A nanobody against a bacterial nitroreductase

The site on this nitroreductase, from the candidate phyla of Bacteria, posed a problem of mixed chemistry. Its strands and loops presented aromatic rings and a proline alongside both acidic and basic side chains, so a binder had to cover greasy surface without leaving charges unpartnered. All structures and binding effects described here were computed, and none was measured.

Target sequence (possibly one domain of the protein): MEKGGIIFFKTKKLDQIKNFYVENFDMEIFLDQKKCVILKYENLLLGFCDSDEVENSGVITFFYESKKEVEKKYEKLKKFITVDLKTNPYFKIYHFYIKDPEGRDVEVQHFLDKISEVC

Starting nanobody (VHH, 122 residues): QVQLVETGGGLVQAGGSLRLSCAASGNIFSYMIVGWYRQAPGKQRELVAAIISSGDTAYADSVQGRFTISRDNAKNAVYLQMNSLTPEDTAVYFCNADRDRPSYGVPPTDYWGQGTQVTVSS

Modelled complex:
């Protein structure tokens, strides 16, 4: 991939945060720069940089092709859930939320209306 | 902050009707999505009907044409009229108010009632 976007966050727990997203969201190491790591899942690039501060506002959203895939993540991530699984009829999504180890809001969802290809 | 209390559940014969009410202790804001969800034993909670901020309604396919959601903002209440009930409608019914409107950088929060049991006998 020779062009794209990266969203960066400051973290105080670089290795723990890296492992959290690799293990729970199938992210792969795109680039390891020691002070920073960039993780990749499909078209999403997340960077985390070692810091004395934590940046944990905003929402990181992972979306999947079926309700069943969301339910699979729901059972795996049950101990981290902060907003329970339901259909949101305003956005027409089937989703839940967790927090990562530094309190970042992470949404897991399925779009209920058919959408064209994302990429 | 917002407390939701469901009433109107009970036992009813197949083909019968029930009307569920959800009373709120706080305002049901004009920006909130308010609705009914149900959970049968061993199943995930599913949407039954909702009324969104514009006043538009949404229904699960399984209840379309049989159930009607309405709200009365002056009484701070939401209703679910359930007609032509079948045993498959047996579940605990929950009222939900969701503050998940388009709002950047703020995670959604929602409020659930305790639920009311609906049992439809054959």
């Amino acid at each position: 991939m020779e062009k794209g976007g990266i969203i960066f966050f400051k973290t105080k727990k670089l290795d723990q945060i890296k492992n959290f997203y690799v293990e729970n969201f199938d992210m792969e190491i795109f680039l390891d720069q020691k002070k920073c790591v960039i993780l990749k899942y499909e078209n999403l690039l997340l960077g985390f940089c070692d810091s004395d501060e934590v940046e944990n506002s905003g929402v990181i959203t992972f979306f999947y092709e079926s309700k069943k895939e969301v339910e699979k993540k729901y059972e795996k991530l049950k101990k981290f859930i902060t907003v329970d699984l339901k259909t949101n009829p305003y956005f027409k999504i089937y989703h839940f939320y967790i927090k990562d180890p530094e309190g970042r809001d992470v949404e897991v969802q399925h779009f209920l209306d058919k959408i064209s290809e994302v990429c | 902050q917002v407390q939701l209390v469901e009433t109107g559940g009970g036992l009813v014969q197949a083909g019968g009707s029930l009307r569920l009410s959800c009373a709120a202790s706080g305002n049901i804001f004009s920006y909130m999505i308010v609705g009914w969800y149900r959970q049968a034993p061993g199943k995930q909670r599913e949407l039954v009907a909702a009324i969104i901020s514009s006043g538009d309604t949404a229904y699960a396919d399984s209840v379309q044409g049989r159930f009607t959601i309405s709200r009365d903002n002056a009484k701070n209440a939401v209703y679910l009229q359930m007609n032509s009930l079948t045993p498959e409608d047996t579940a605990v019914y929950f009222c939900n108010a969701d503050r998940d409107r388009p709002s950047y950088g703020v995670p959604p929060t929602d409020y659930w009632g305790q639920g009311t049991q609906v049992t439809v006998s054959s």

Numbering runs sequentially along each chain and follows no antibody scheme. At the start, the nanobody's framework and CDR3 surrounded target K86, with binder D98 and D110 both forming salt bridges to it. CDR1 and CDR2 lay against target P89 and Y90, while CDR3 also reached target F91, Y97 and D105. In each step, a script mutated the template, meaning the best design so far. Mutations always refer to the binder.

Step 1. The P102Y+S103D+Y104R change was predicted to help binding greatly. In CDR3, Y104 had made no steady contact, whereas R104 lay against target F91, formed a salt bridge with E107 and hydrogen-bonded to Q109. Arginine suits such a spot because its flat, charged end can rest on a ring while donating hydrogen bonds. Y102 kept the proline's contact with target Y90 but not F91, position 103 remained unengaged, and binder I33 and I52 lost their packing on Y90. The arginine was the likeliest source of the gain, though it was not tested alone. This variant became the template.

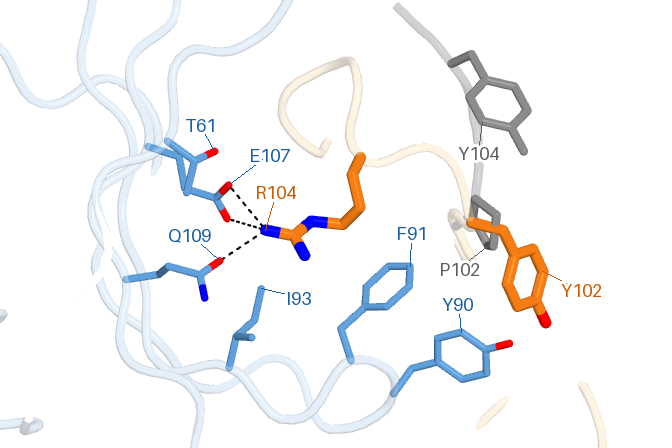
Y104R and P102Y near target Y90, F91, E107 and Q109, with old side chains in gray, new ones in orange and target residues in blue. In every panel, a dashed line is a polar contact in that particular model; only those that persist from model to model count as bonds in the text.

Step 2. The P108T variant was expected to bind far more weakly than the template. P108, in CDR3, had rested on target V83 and Y97, and with threonine no reliable pose emerged. Proline offers a nonpolar ring and also restrains the backbone, so the small polar replacement may have cost both packing and loop shape.

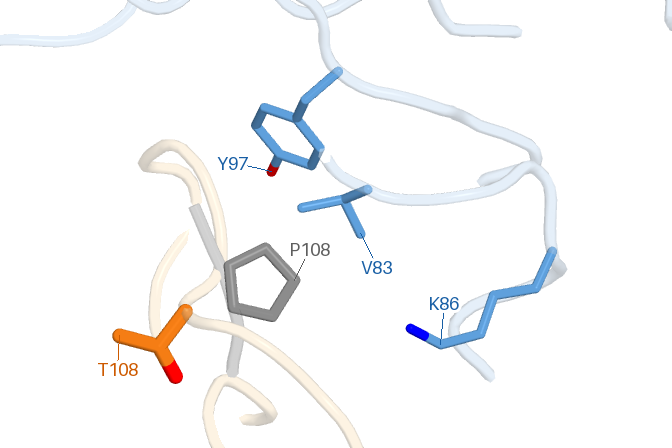
P108T laid onto the template's pose, beside target V83, K86 and Y97.

Step 3. With I52V+R104K+P107K, the binder appeared in the model to bind much less tightly. K104 held none of the arginine's contacts, although binder R101 took over a salt bridge to target E107. K107 traded proline's packing on target Y97 and D105 for a salt bridge to D105 and a hydrogen bond to the N56 backbone, but sat near the like charge of target K99. V52 in CDR2 and I33 in CDR1 packed on target Y90, while binder Q44 lost target E71 and E75, and binder P108 lost V83. The new charge pairs apparently did not make up for the losses.

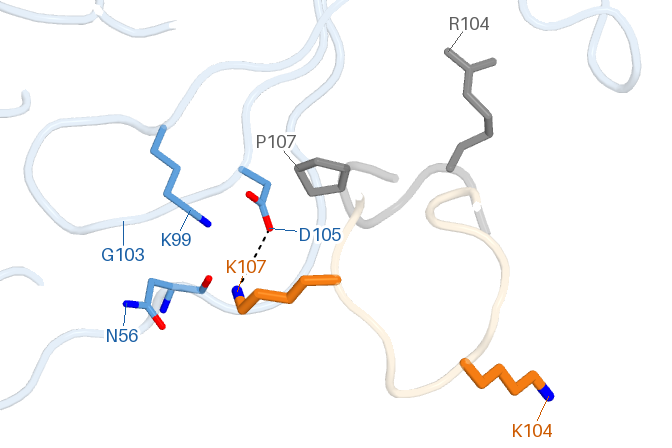
P107K and R104K, with target N56, K99 and D105.

Step 4. The A50M+R101V+P107L change was computed to hurt binding badly, and left no dependable pose. In the template, A50 in CDR2 had packed on target P89, R101 had only grazed F91, and P107 had covered Y97 and D105. Methionine may have been too large for the alanine's space, or the loop may have needed its proline; this step could not separate the causes.

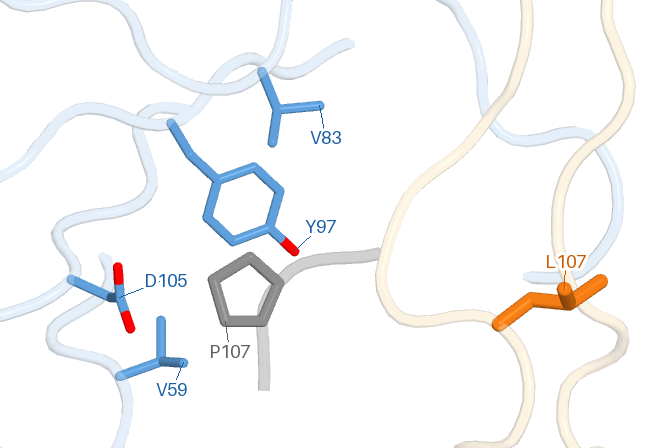
P107L laid onto the template's pose, among target V59, V83, Y97 and D105.

Step 5. The D98E+Y102L+V106R variant was predicted to bind much more weakly, and could not be placed with confidence. These CDR3 mutations lengthened an acid paired with target K86, removed a ring that lay on Y90, and put a large cation where valine had brushed V59 and Y97. Without a pose, the contacts could not show which mattered.

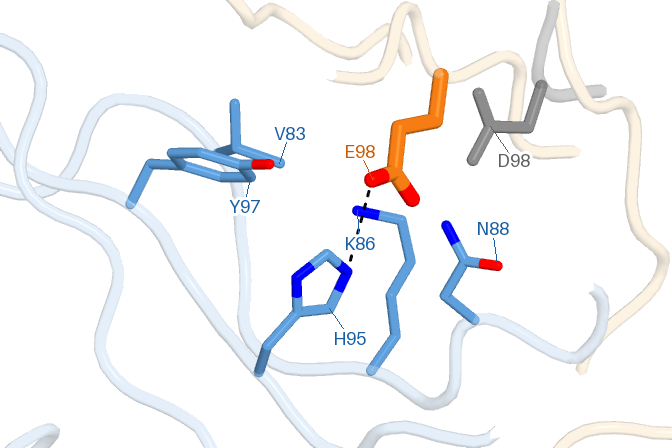
D98E near target K86, N88 and H95.

Step 6. With I52L+D103G+V106P, modelled binding was weaker. L52 packed on target Y90, G103 just reached F91, and binder G105 gained a backbone hydrogen bond to Y97. P106 now covered target Y97 and D105, while binder P107 left Y97 for V83, suggesting that the loop had slid along the surface. Binder Y102 lost target Y90, and Q44 lost its hydrogen bond to target E75. The rearranged contacts seemed a poorer set than the old ones.

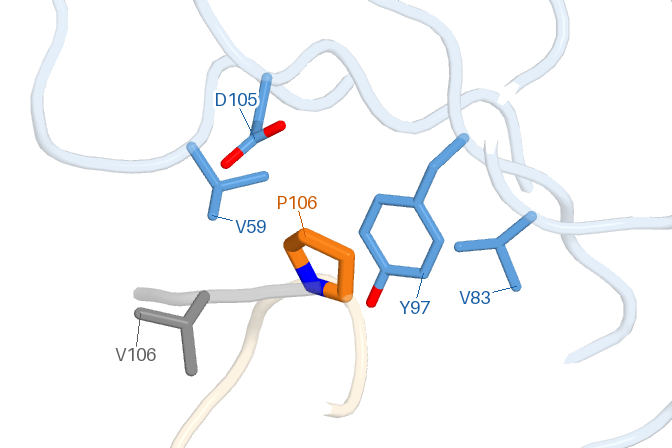
V106P with target V59, V83, Y97 and D105.

Step 7. The A58V change helped predicted binding. This CDR2 alanine had scarcely reached target P89, whereas valine packed against it, and binder Y102 also picked up target F91. Two extra methyl groups plausibly closed a small gap beside the nonpolar proline ring. The mutation joined the template.

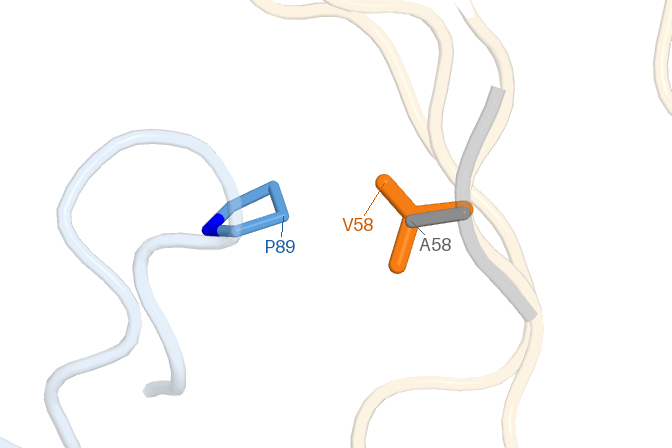
A58V beside target P89.

Step 8. The D98Y+Y102L+R104I variant was expected to show far weaker binding, and no credible pose was found. It removed one salt bridge to target K86, the ring lying on Y90 and F91, and the arginine's bonds to E107 and Q109. Uncharged replacements could restore neither ion pair, which probably contributed.

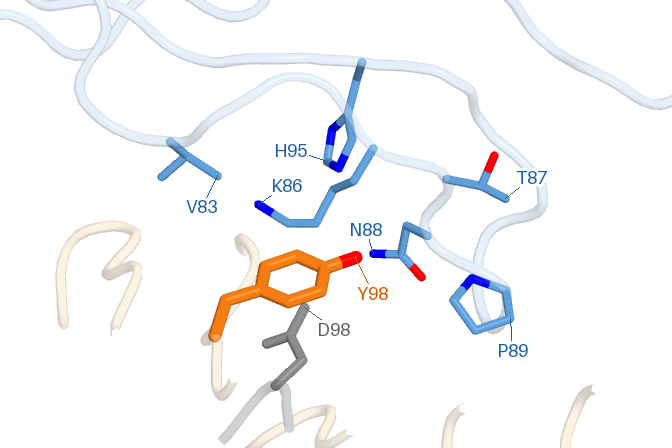
D98Y near target K86, T87, N88 and P89.

Step 9. With P108G, the binder appeared to bind less tightly in the prediction. Glycine kept only a faint touch on target V83 where proline had packed on both V83 and Y97, and binder Y102 lost target F91. The penalty was milder than threonine's had been, but again suggested that the ring supplied useful surface, stiffness or both.

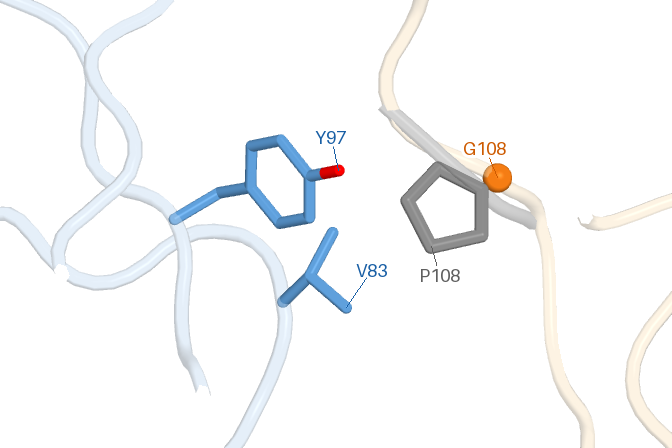
P108G next to target V83 and Y97.

Step 10. The V58L+N96E+R104L change was predicted to hurt binding severely, with no trustworthy pose. It enlarged the side chain on target P89, added an acid to CDR3 near K86, which already had two acidic partners, and replaced the arginine with a residue unable to bond to E107 or Q109. Any of these could have been responsible.

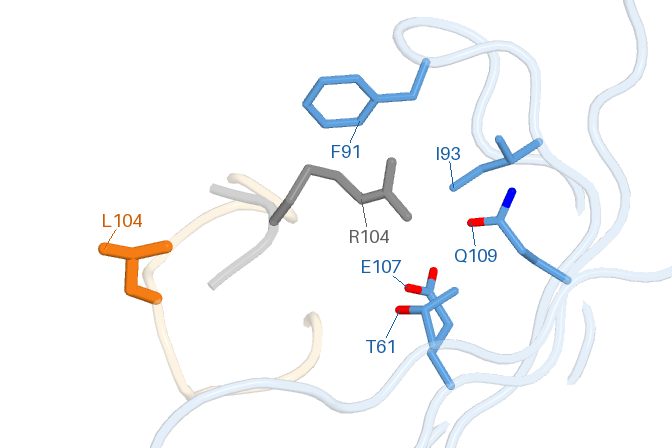
R104L laid onto the template's pose, near target F91, E107 and Q109.

Step 11. The D98E variant was computed to bind far more weakly than the template. Yet glutamate kept the salt bridge to target K86 and added a hydrogen bond to N88, so the contacts did not explain the result. The extra methylene may have fitted poorly or disturbed CDR3. This mutation alone could have accounted for the outcome of step 5.

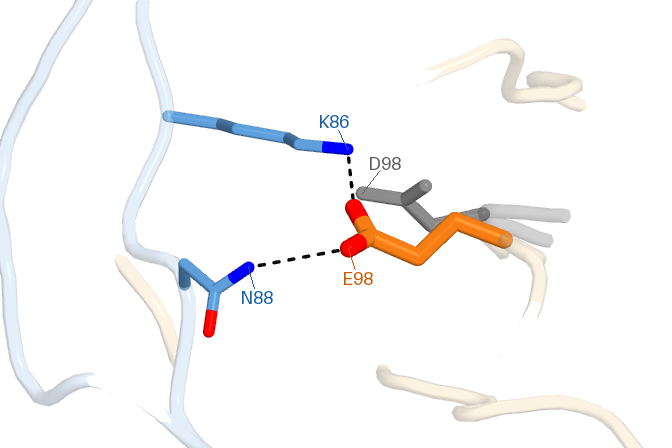
D98E with target K86 and N88.

Step 12. With Y31F+R101P+V106R, the binder was predicted to bind more tightly. R101 had lacked a steady partner in this template, whereas P101 made a backbone hydrogen bond to target N88, perhaps because proline held the loop in a suitable shape. Position 31 in CDR1 stayed out of contact, R106 skimmed target V59 and Y97 as valine had, and binder Y102 lost target F91. No mutation could be credited alone, though V106R was evidently tolerated here. All three entered the template.

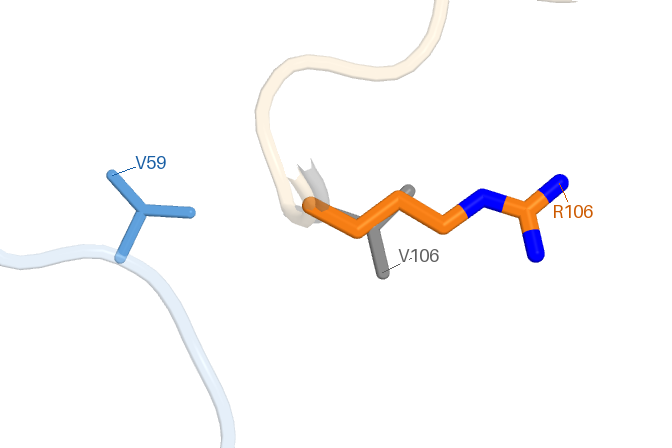
V106R near target V59.

Step 13. The Y102F+G105D+P107G change hurt modelled binding greatly. F102 packed on both target Y90 and F91, and binder I33 regained Y90, but G107 lost the proline's hold on target Y97 and D105. The new aspartate at binder position 105 lay at the edge of target G58 and the target's own D105. Lost packing and the approach of two acids may have outweighed the added aromatic contact.

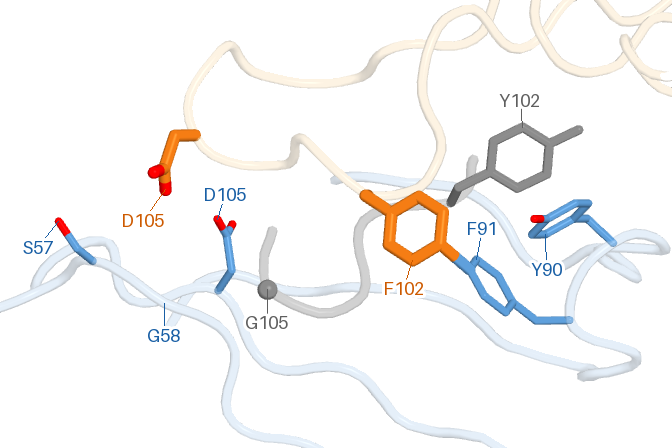
Y102F and G105D with target G58, Y90, F91 and D105.

Step 14. The I52T+P101V+G105Y variant was expected to bind much more weakly. V101 lacked the backbone hydrogen bond to target N88, T52 gave up a marginal contact with Y90, and binder I33 came off target P89. Y105 only brushed target G58 and V59, as glycine had, so its bulk added no packing. The result was consistent with a useful role for P101, without isolating it.

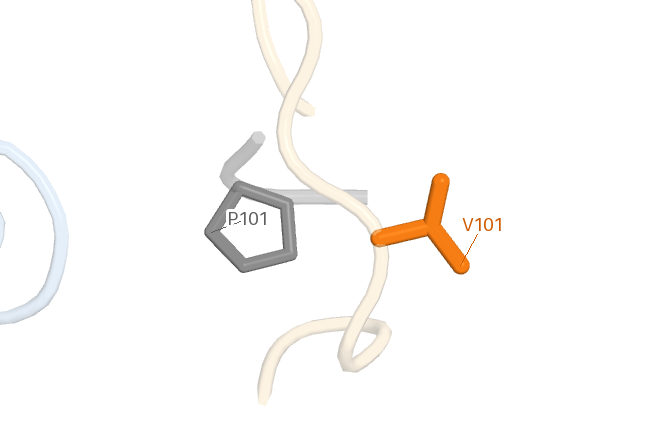
P101V, with no target residue close enough to be drawn.

Step 15. With I52N+R104Y+D110I, predicted binding fell sharply and the pose became uncertain. Asparagine put a polar group near target Y90, tyrosine undid the salt bridge to E107, and isoleucine removed a CDR3 salt bridge to K86. The loss of two ion pairs was a plausible cause.

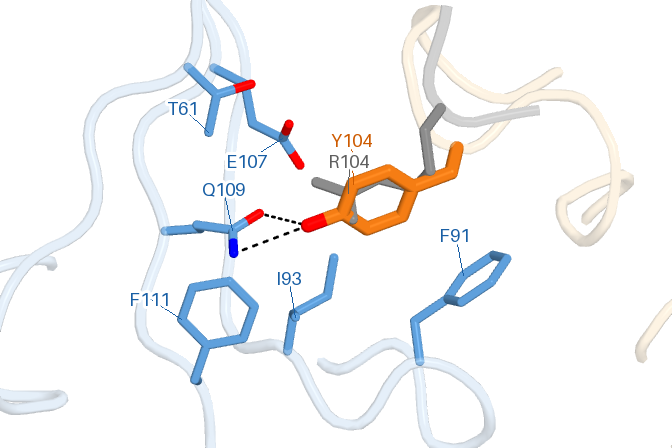
R104Y among target F91, I93, E107 and Q109.

Step 16. The D98N+Y102R+P108L change was computed to hurt binding, and the pose shifted. N98 still touched target K86 but could not form a salt bridge. R102 left target Y90 to pack on F91, hydrogen-bond to Y97 and pair with E107, while L108 kept the contacts with V83 and Y97. In CDR1, M32 gained target Y90 and F91, and I33 gained N88. However, binder A50 came off target P89, and the hydrogen bonds from binder N96 to K86 and from P101 to N88 disappeared. The new arrangement seemed not to repay the weakened hold around target K86.

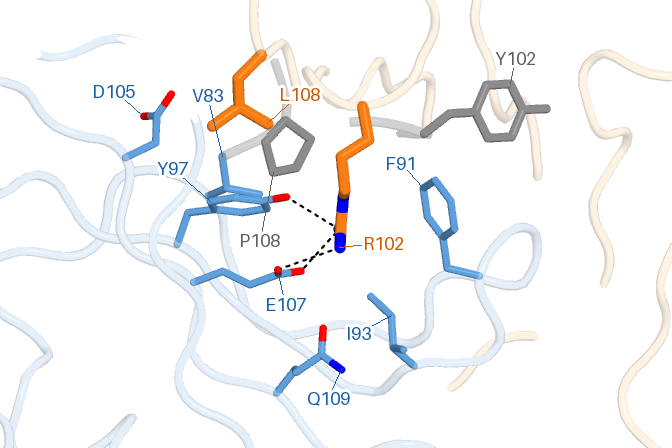
Y102R and P108L with target V83, F91, Y97 and E107.

Step 17. The P107L variant was predicted to show far weaker binding. Leucine left target Y97 and D105 and only grazed V83, and neighbouring binder P108 also lost Y97. A nonpolar side chain was therefore not enough. The proline probably positioned this stretch of CDR3, a reading that also fitted the lysine and glycine variants.

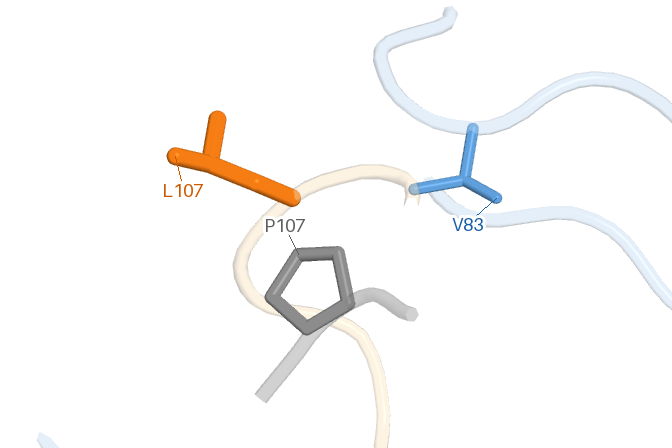
P107L near target V83.

The best design was the template from step 12, carrying Y31F+A58V+R101P+P102Y+S103D+Y104R+V106R. It was predicted to bind far better than the starting nanobody, with a confidently modelled interface.

Final sequence: QVQLVETGGGLVQAGGSLRLSCAASGNIFSFMIVGWYRQAPGKQRELVAAIISSGDTVYADSVQGRFTISRDNAKNAVYLQMNSLTPEDTAVYFCNADRDPYDRGRPPTDYWGQGTQVTVSS

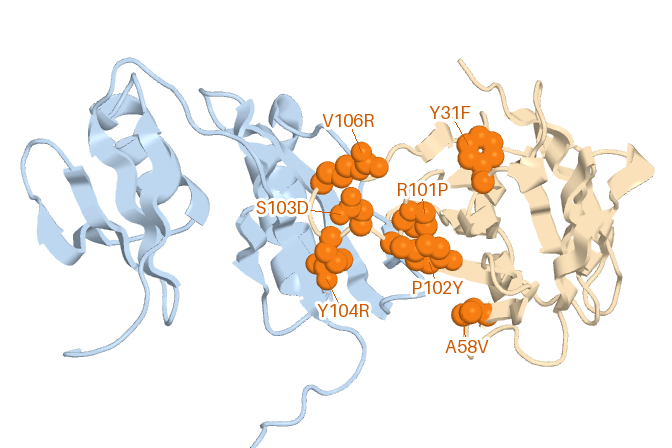
The final complex, with the target in pale blue, the binder in pale orange and side chains that differ from the start as orange spheres.

The predictions favored a binder that enclosed target K86 with short acids at 98 and 110, a hydrogen bond from N96, and framework rings at Y37 and W112. Even glutamate was disfavored at 98. They also favored arginine at 104, spanning target F91, E107 and Q109; every replacement fared worse, though always alongside other mutations. Target P89 suited nonpolar partners, with valine at 58 joining binder I33, L47 and A50. The best design also kept an aromatic residue at 102 on target Y90, and proline at 101 with its backbone bonded to target N88.

Across target V83, Y97 and D105, the predictions favored keeping both binder prolines, 107 and 108, as even single replacements were costly. They argued against trading these prolines or the established salt bridges for extra contacts, since several variants that gained contacts were still expected to bind more weakly.